The target is a TerB family tellurite resistance protein from Olleya: MSNSTNLQQQLYQNLGKLFYAIAMSDGVVENSEIEALKKAVHNLWNNSKDAVVMVDAFHWLNDDREYTSEQCFKSFTQFKKANQDLFSEEIKKKIKDTAIAIASSFAKTNKSELLLLAKLEIELNKD

The starting design is a 69-residue minibinder: QEEEEEEELEKFFEEMVEALKEAKEYAGGDPEKQASAIEALFEFFEKFPADPSVQKAFRAFLESFLSSQ

Here is the predicted structure of the unmutated complex.
């Protein structure tokens, strides 16, 4: 319970870092991206108490603004590499669907978001 | 209107090509990682509200682009 529960919380905190990295990729977090994340937590992550942790982490990063998109993405990939057993195929699908939802919430998609979606796919399929 | 749509499509393809170039560098020349990058961008493109014939053309373009490298 203790180590497993702690790793679950760390998983969702690091997902918040990932989704912030995507939203912040061009230097601006839009309200539509925040709403896309909240909708995904409701629809794909079932508004679980653990899933709310990722929204809290996202908001903390967005309020703090001390970390770049690249730093947050790197932190996520380091966590994924160290904890591959937490990333079931079901979790990977939810992560990818959420990332796409955030990226597609813009009026116009840009290279920075497309690049992060490509990098994310590479990292999730890498074992 | 039609000219404006063509300009937006051209810009989108340019953004996709630039993203693929950087993703190829990130993949380090690994064919499986490059295929993953294409699939991610195609999956995103399929959710984009666009003409199905444009989607088919784009997928064919990406496949041809990567196979010629």
């Amino acid at each position: 319970m203790s180590n497993s529960t702690n790793l679950q919380q760390q998983l969702y905190q690091n997902l918040g870092k990932l989704f912030y990295a995507i939203a912040m990729s061009d230097g601006v977090v839009e309200n539509s991206e925040i709403e896309a994340l909240k909708k995904a937590v409701h629809n794909l992550w079932n508004n679980s108490k653990d899933a709310v942790v990722m929204v809290d982490a996202f908001h903390w990063l967005n309020d703090d603004r001390e970390y770049t998109s690249e730093q947050c993405f790197k932190s996520f990939t380091q966590f994924k590499k160290a904890n591959q057993d937490l990333f079931s195929e079901e979790i990977k699908k939810k992560i990818k669907d959420t990332a796409i939802a955030i990226a597609s919430s813009f009026a116009k998609t840009n290279k920075s978001e497309l690049l992060l979606l490509a990098k994310l796919e590479i990292e999730l399929n890498k074992d | 209107q039609e000219e404006e749509e063509e300009e937006e499509l051209e810009k989108f393809f340019e953004e996709m090509v630039e993203a693929l170039k950087e993703a190829k560098e990130y993949a380090g020349g690994d064919p499986e990682k490059q295929a993953s990058a294409i699939e991610a961008l195609f999956e995103f493109f399929e959710k984009f509200p666009a003409d199905p014939s444009v989607q088919k053309a784009f997928r064919a373009f990406l496949e041809s682009f990567l196979s010629s490298q």

The site is mostly helical. Target residues I100, L114, L115, L117, A118 and I122 form a nonpolar surface, bordered by the charges of D97, K111, E121, E123 and K126. The binder lays its first two helices against this surface. Every verdict on binding below is computed from a predicted structure, so neither the shapes nor the outcomes are measurements. Each variant is compared with the baseline, meaning the best design so far.

Should P31->L + S36->L + A40->L be made, recognition of the target is predicted to deteriorate. All lie in helix 2, where binder S36 hydrogen-bonds to target N125, A40 rests against target E121, and P31 has no lasting contact. Leucine adds bulk and cannot form the serine's side-chain hydrogen bond, but the variant has no reliable placement on the target, so the cause stays open.

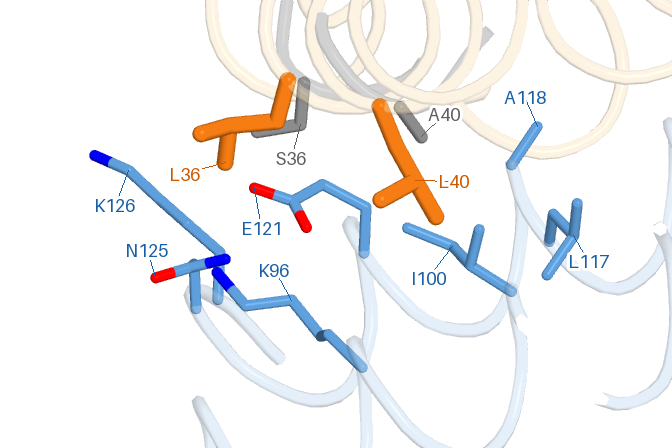
A40->L and S36->L near target E121 and N125, with old side chains gray, new ones orange and target residues blue. Each close-up shows one of several predicted models, with close polar atoms joined by dashes; the text follows the consensus of the predictions, so the two can differ.

In the model, E15->Y + A23->Y + Y26->L + A40->N renders the binder far less sticky toward the target. In helix 1, binder E15 hydrogen-bonds to the backbone of target K111, and Y26 to target E123. The small binder residues A23 and A40 also face the target. Lost polar contacts or crowding could be responsible, though no dependable complex emerges to tell them apart.

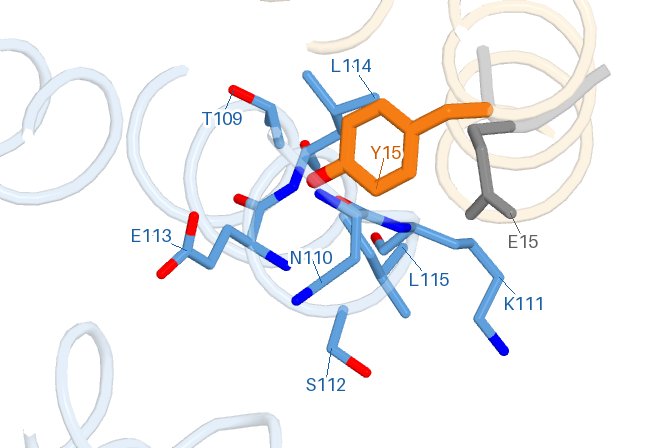
E15->Y near target N110 and K111, with the variant laid onto the baseline's pose.

The expectation is that E15->V + K33->N + A40->H greatly weakens binding. Replacing binder K33 removes a positive charge close to target K126, which by itself looks helpful. However, valine is a poor helix former, and histidine needs more room than alanine beside target E121. The new contacts are uncertain, so these remain suggestions.

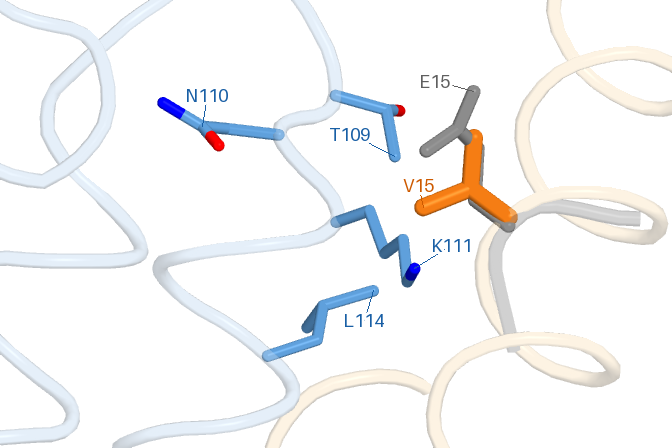
E15->V beside target T109, N110, K111 and L114.

For E22->N + A37->V + A40->K + K47->R against the baseline, the computed verdict is much worse. Binder E22 forms a salt bridge with target K111, which neutral asparagine cannot keep. The other swaps enlarge helix 2 side chains facing target I122, E121 and I100. The model cannot settle how this variant sits, and no swap is isolated.

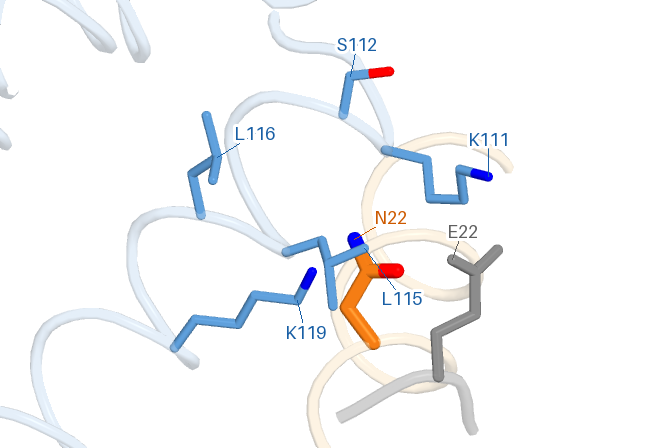
E22->N near target K111 and L115, with the variant superimposed on the baseline's pose.

Next to the baseline, the E15->M + M16->Q + F44->Y variant is predicted to bind far worse. Binder M16 touches target L114, while binder F44 nestles among target I100, L114, L117 and their neighbors. Glutamine and tyrosine bring polar groups to this greasy patch, and burying such groups without partners is costly. That is a plausible reading, although the variant's own pose is unresolved.

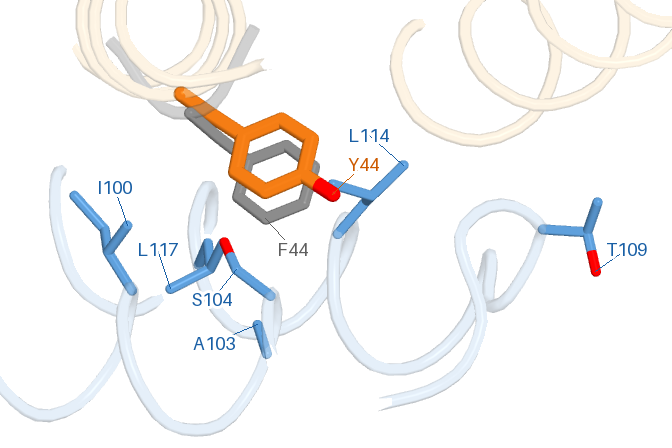
F44->Y among target I100, A103, S104, T109, L114 and L117.

Should E22->K + A37->Y + L41->S be made, modelled recognition falls sharply. The binder's acidic partner for target K111 becomes a like charge, a large ring replaces an alanine close to target A118 and I122, and serine replaces a leucine lying on target L114 and A118. Any of these could hurt, and there is no trustworthy pose to choose among them.

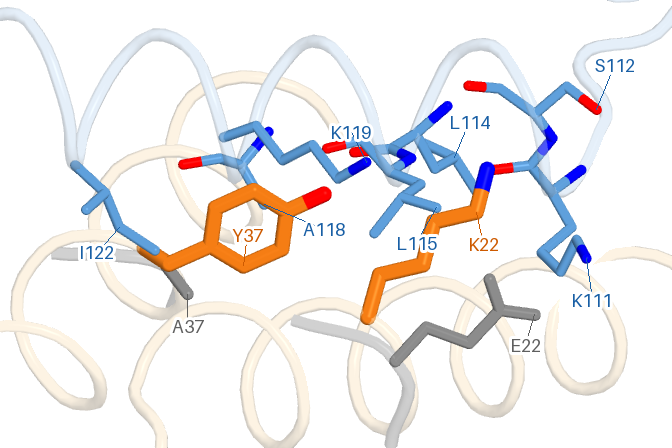
E22->K and A37->Y near target K111, A118 and I122, overlaid on the baseline's pose.

By prediction, E18->F + A27->E + L41->A + F44->Y makes the binder much less sticky. In helix 1, an acid leaves the neighborhood of target K111 and another appears near nonpolar target I122. In helix 2, the side chains covering target L114 become smaller or more polar. Poorer hydrophobic packing is a reasonable inference, but the variant cannot be placed with confidence.

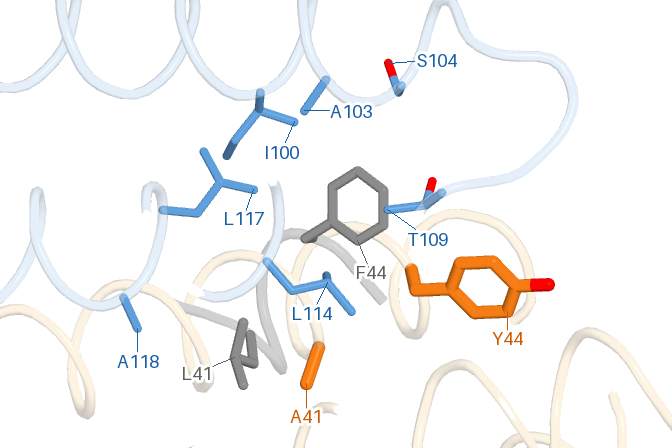
F44->Y and L41->A near target I100, L114 and A118, shown in the baseline's pose.

The forecast is that E8->R + E15->N + K24->Y + K33->L strengthens binding. Binder L33 keeps the lysine's contact with target I122 and now lies against target K126 without a like charge, which may explain the gain. Binder N15 still touches target K111 but loses the backbone hydrogen bond, R8 grazes target A107, and Y24 makes no steady contact. Elsewhere, binder L41 slips off target A118. No swap can be credited alone, and all four enter the new baseline.

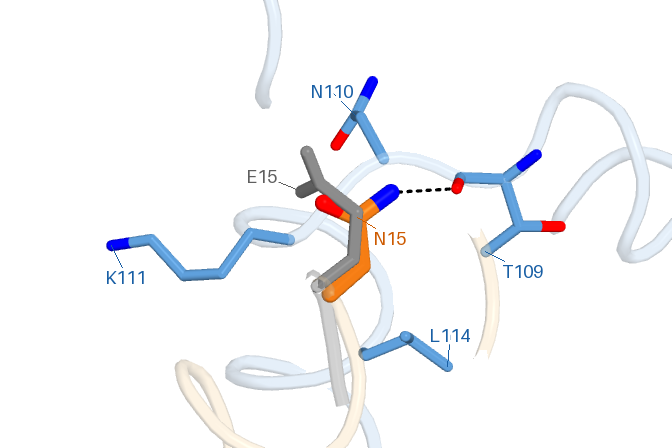
E15->N beside target T109, N110, K111 and L114.

Setting R8->V + M16->Y + K47->I against this baseline gives a far worse prediction. Binder K47 pairs with target D97 and leans on target I100; isoleucine keeps only the nonpolar contact. Binder Y16, though larger than methionine, merely brushes target L114, and V8 loses the faint touch on target A107. The lost salt bridge and looser packing may outweigh binder L41's return to target A118.

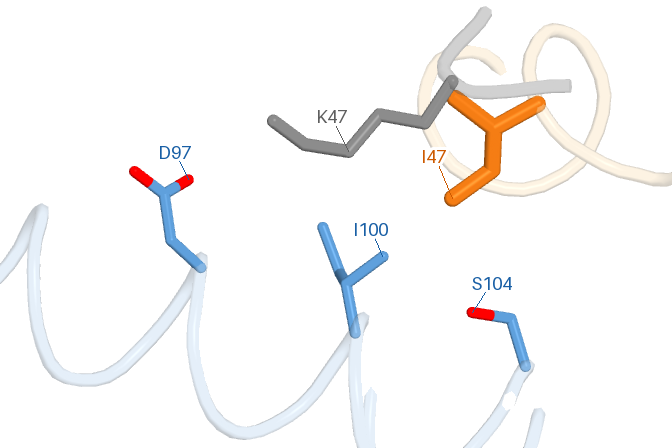
K47->I with target D97, I100 and S104.

Compared with the baseline, the Y26->H variant is expected to bind far more weakly. Here a single swap carries the whole effect. Binder Y26, in helix 1, lies across target K119, I122 and E123 and hydrogen-bonds to that glutamate. Histidine is shorter and more polar, so it probably cannot supply the same reach and packing. No convincing bound arrangement is found.

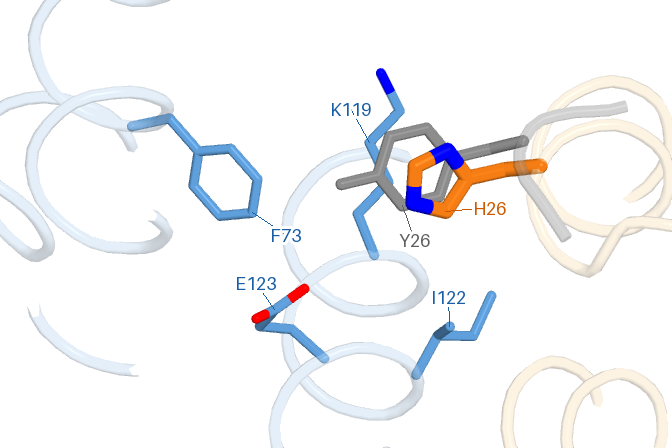
Y26->H with target F73, K119, I122 and E123.

If E22->I is made, predicted recognition deteriorates severely. Binder E22 both touches target L115 and forms the salt bridge with target K111. Isoleucine could in principle suit the leucine, but it offers the lysine no charge, and the variant has no well-defined pose. The charge pair therefore seems to be the important part.

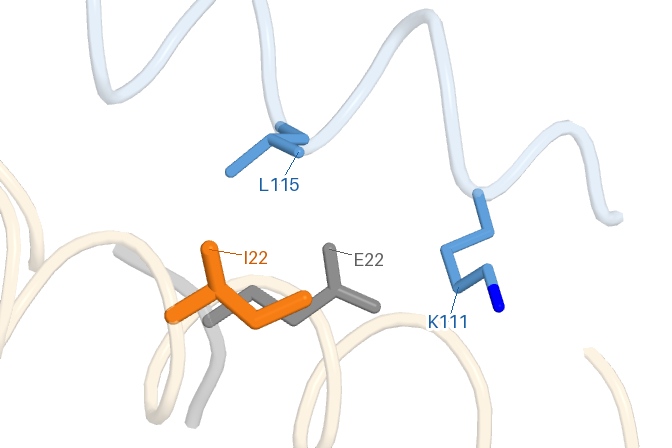
E22->I beside target K111 and L115.

As modelled, E22->K leaves the binder far less sticky. Lysine retains a long, flexible chain but puts a positive charge next to target K111, and the placement is again uncertain. Since both a nonpolar and a basic replacement fare badly on their own, binder position 22 appears to need an acid.

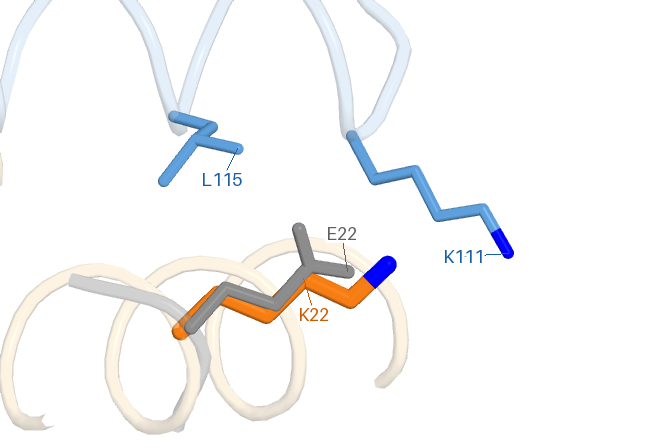
E22->K beside target K111 and L115.

The expectation is that E18->D + A37->V + F44->L + F48->L weakens binding substantially. Binder D18 still meets target K111, V37 adds target A118 to its contact with I122, and binder loop residue L48 skims target T109. The conspicuous loss is at binder position 44: phenylalanine spans target I100, A103, T109, L114 and L117, whereas leucine holds only L117. Uncovering that patch is a likely cause, though the swap is not tested alone.

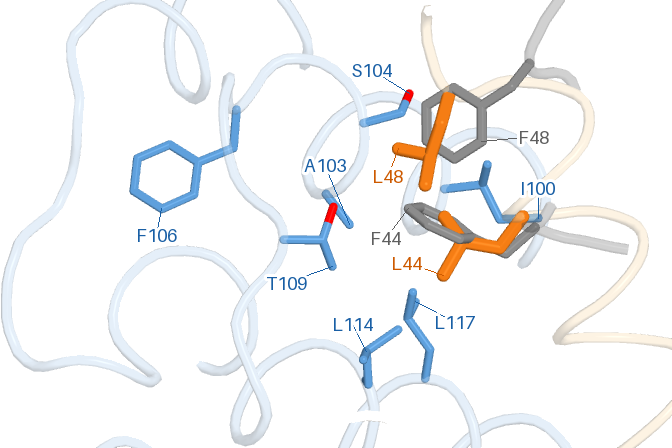
F44->L and F48->L near target I100, T109, L114 and L117.

For R8->I + F12->V + Y26->Q + L41->F against the baseline, the computed result is far worse. Binder F12 and L41 sit by target L114, and R8 by target A107, but their replacements cannot be located reliably. Glutamine removes the binder's ring from target K119, I122 and E123. Given the histidine result, losing Y26 could be enough, so we learn little about the other swaps.

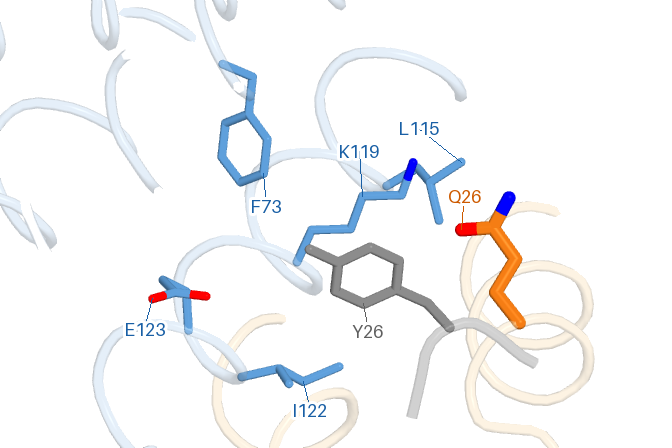
Y26->Q near target K119, I122 and E123.

Next to the baseline, the S36->L + A37->V + F48->L variant is predicted to bind far worse. Binder S36 touches target E121 and I122 and hydrogen-bonds to target N125, whereas leucine only rests against N125. Binder V37 adds target A118, binder L48 finds target S104, and binder L33 parts from target K126. With both gains and losses, the contacts do not clearly account for so large a drop.

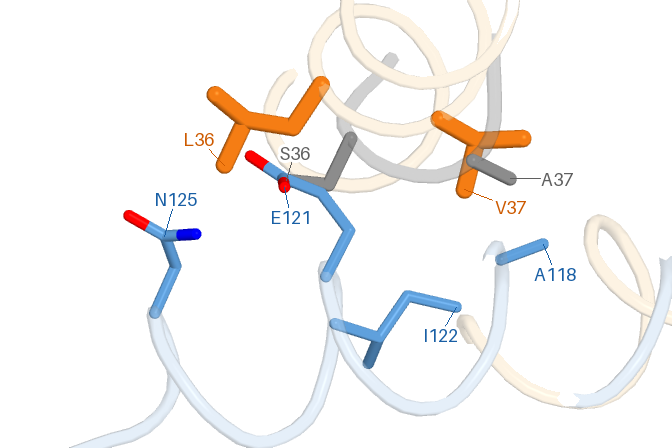
S36->L and A37->V near target A118, E121, I122 and N125.

Should L41->F be made, recognition of the target is predicted to improve. In helix 2, binder L41 reaches only target L114, while phenylalanine covers both L114 and A118. An alanine leaves room on a helix surface, and the larger ring plausibly fills it. Binder E43 also gains a salt bridge with target K96 and moves away from target D97 and I100, while binder F44 lets go of target A103. F41 joins the baseline.

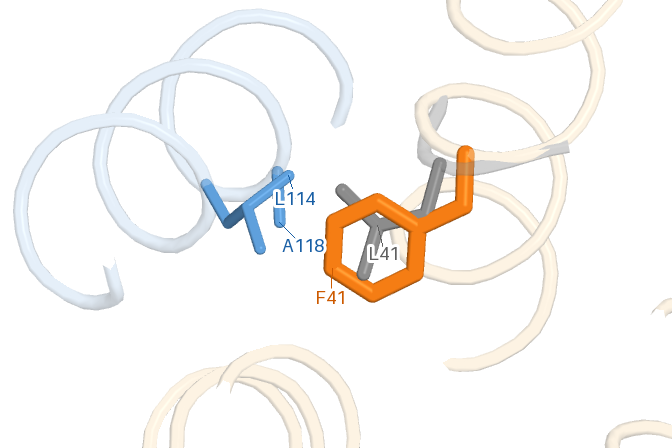
L41->F beside target L114 and A118.

In the model, S36->L + A37->V + F45->Q renders the binder stickier toward the target. Binder L36 again trades the hydrogen bond with target N125 for packing, V37 firms up a faint contact with target I122, and position 45 has no lasting target contact before or after. Binder M16 and F44 take over target L114 from F41, binder F48 reaches target T109, and binder E43 leaves both target K96 and the like charge of target E121. The swaps at 36 and 37 fared badly alongside F48->L, so context seems to matter: keeping F48, having F41 or adding Q45 could each make the difference. All three swaps enter the baseline.

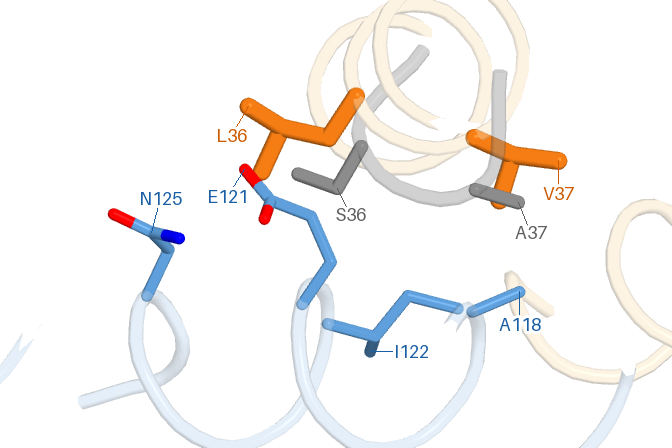
S36->L and A37->V with target A118, E121, I122 and N125.

The forecast is that A40->L + F58->L + S64->A leaves binding about unchanged. Binder L40 keeps the alanine's contact with target E121 and extends to target A118, while binder F12 comes off target L114, so gain and loss may cancel. Binder positions 58 and 64 lie in helix 3 and do not steadily touch the target in either form. The baseline stays as it is.

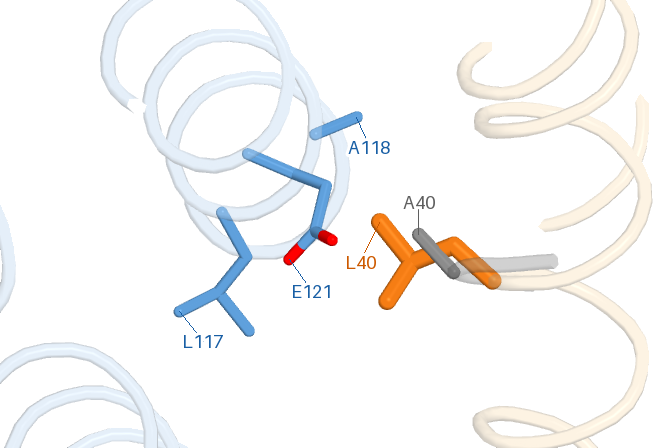
A40->L beside target L117, A118 and E121.

For E18->R + A27->F + L36->F against the baseline, the computed verdict is much worse. Arginine places a positive charge where binder E18 lies against target K111. Bulky rings replace binder A27, which grazes target I122, and binder L36, which leans on target N125. Repulsion and crowding are both possible, but the complex is too uncertain to confirm either.

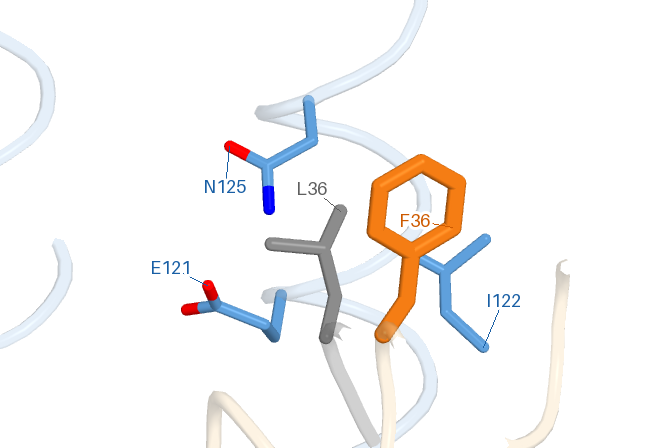
L36->F near target E121, I122 and N125.

The best design overall carries E8->R + E15->N + K24->Y + K33->L + S36->L + A37->V + L41->F + F45->Q. It is predicted to bind far better than the starting design, with a confidently modelled interface. Its sequence is: QEEEEEERLEKFFENMVEALKEAYEYAGGDPELQALVIEAFFEFQEKFPADPSVQKAFRAFLESFLSSQ

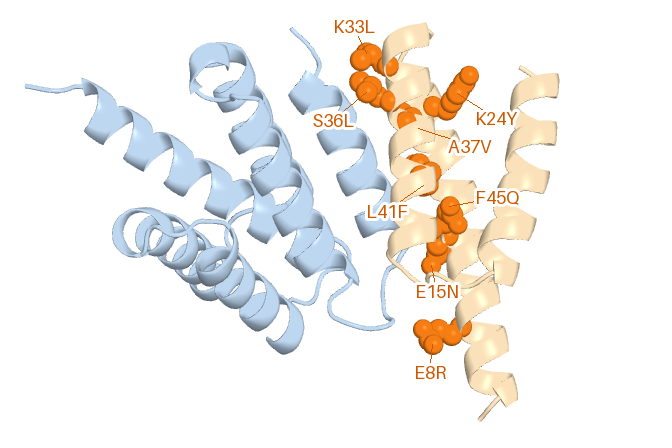
The whole final complex, with the target pale blue, the binder pale orange and the side chains that differ from the start as orange spheres.

On binder helix 1, the predictions favor an acid at position 22 to pair with target K111, and a tyrosine at position 26 to cover target K119 and I122 and hydrogen-bond to E123. Single swaps support both. Nonpolar binder residues F12, M16 and A19 complete this face over target L114 and L115.

On helix 2 and the following loop, they favor a nonpolar surface rich in aromatic rings. Phenylalanine at binder position 41, over target A118, is the one gain isolated by a single swap. Binder F44 covers target L114 and L117, and binder F48 covers target I100, S104, T109 and L114. Toward target I122 and N125, the aliphatic binder residues L33, L36 and V37 fit, although the evidence for these, as for F44 and F48, comes only from combined swaps.

The predictions argue most clearly against removing the acid at binder position 22 or the tyrosine at 26. More tentatively, they disfavor positive charges beside target K111 or K126, smaller or more polar side chains at binder positions 41 and 44, and large rings at binder positions 23, 27 and 37.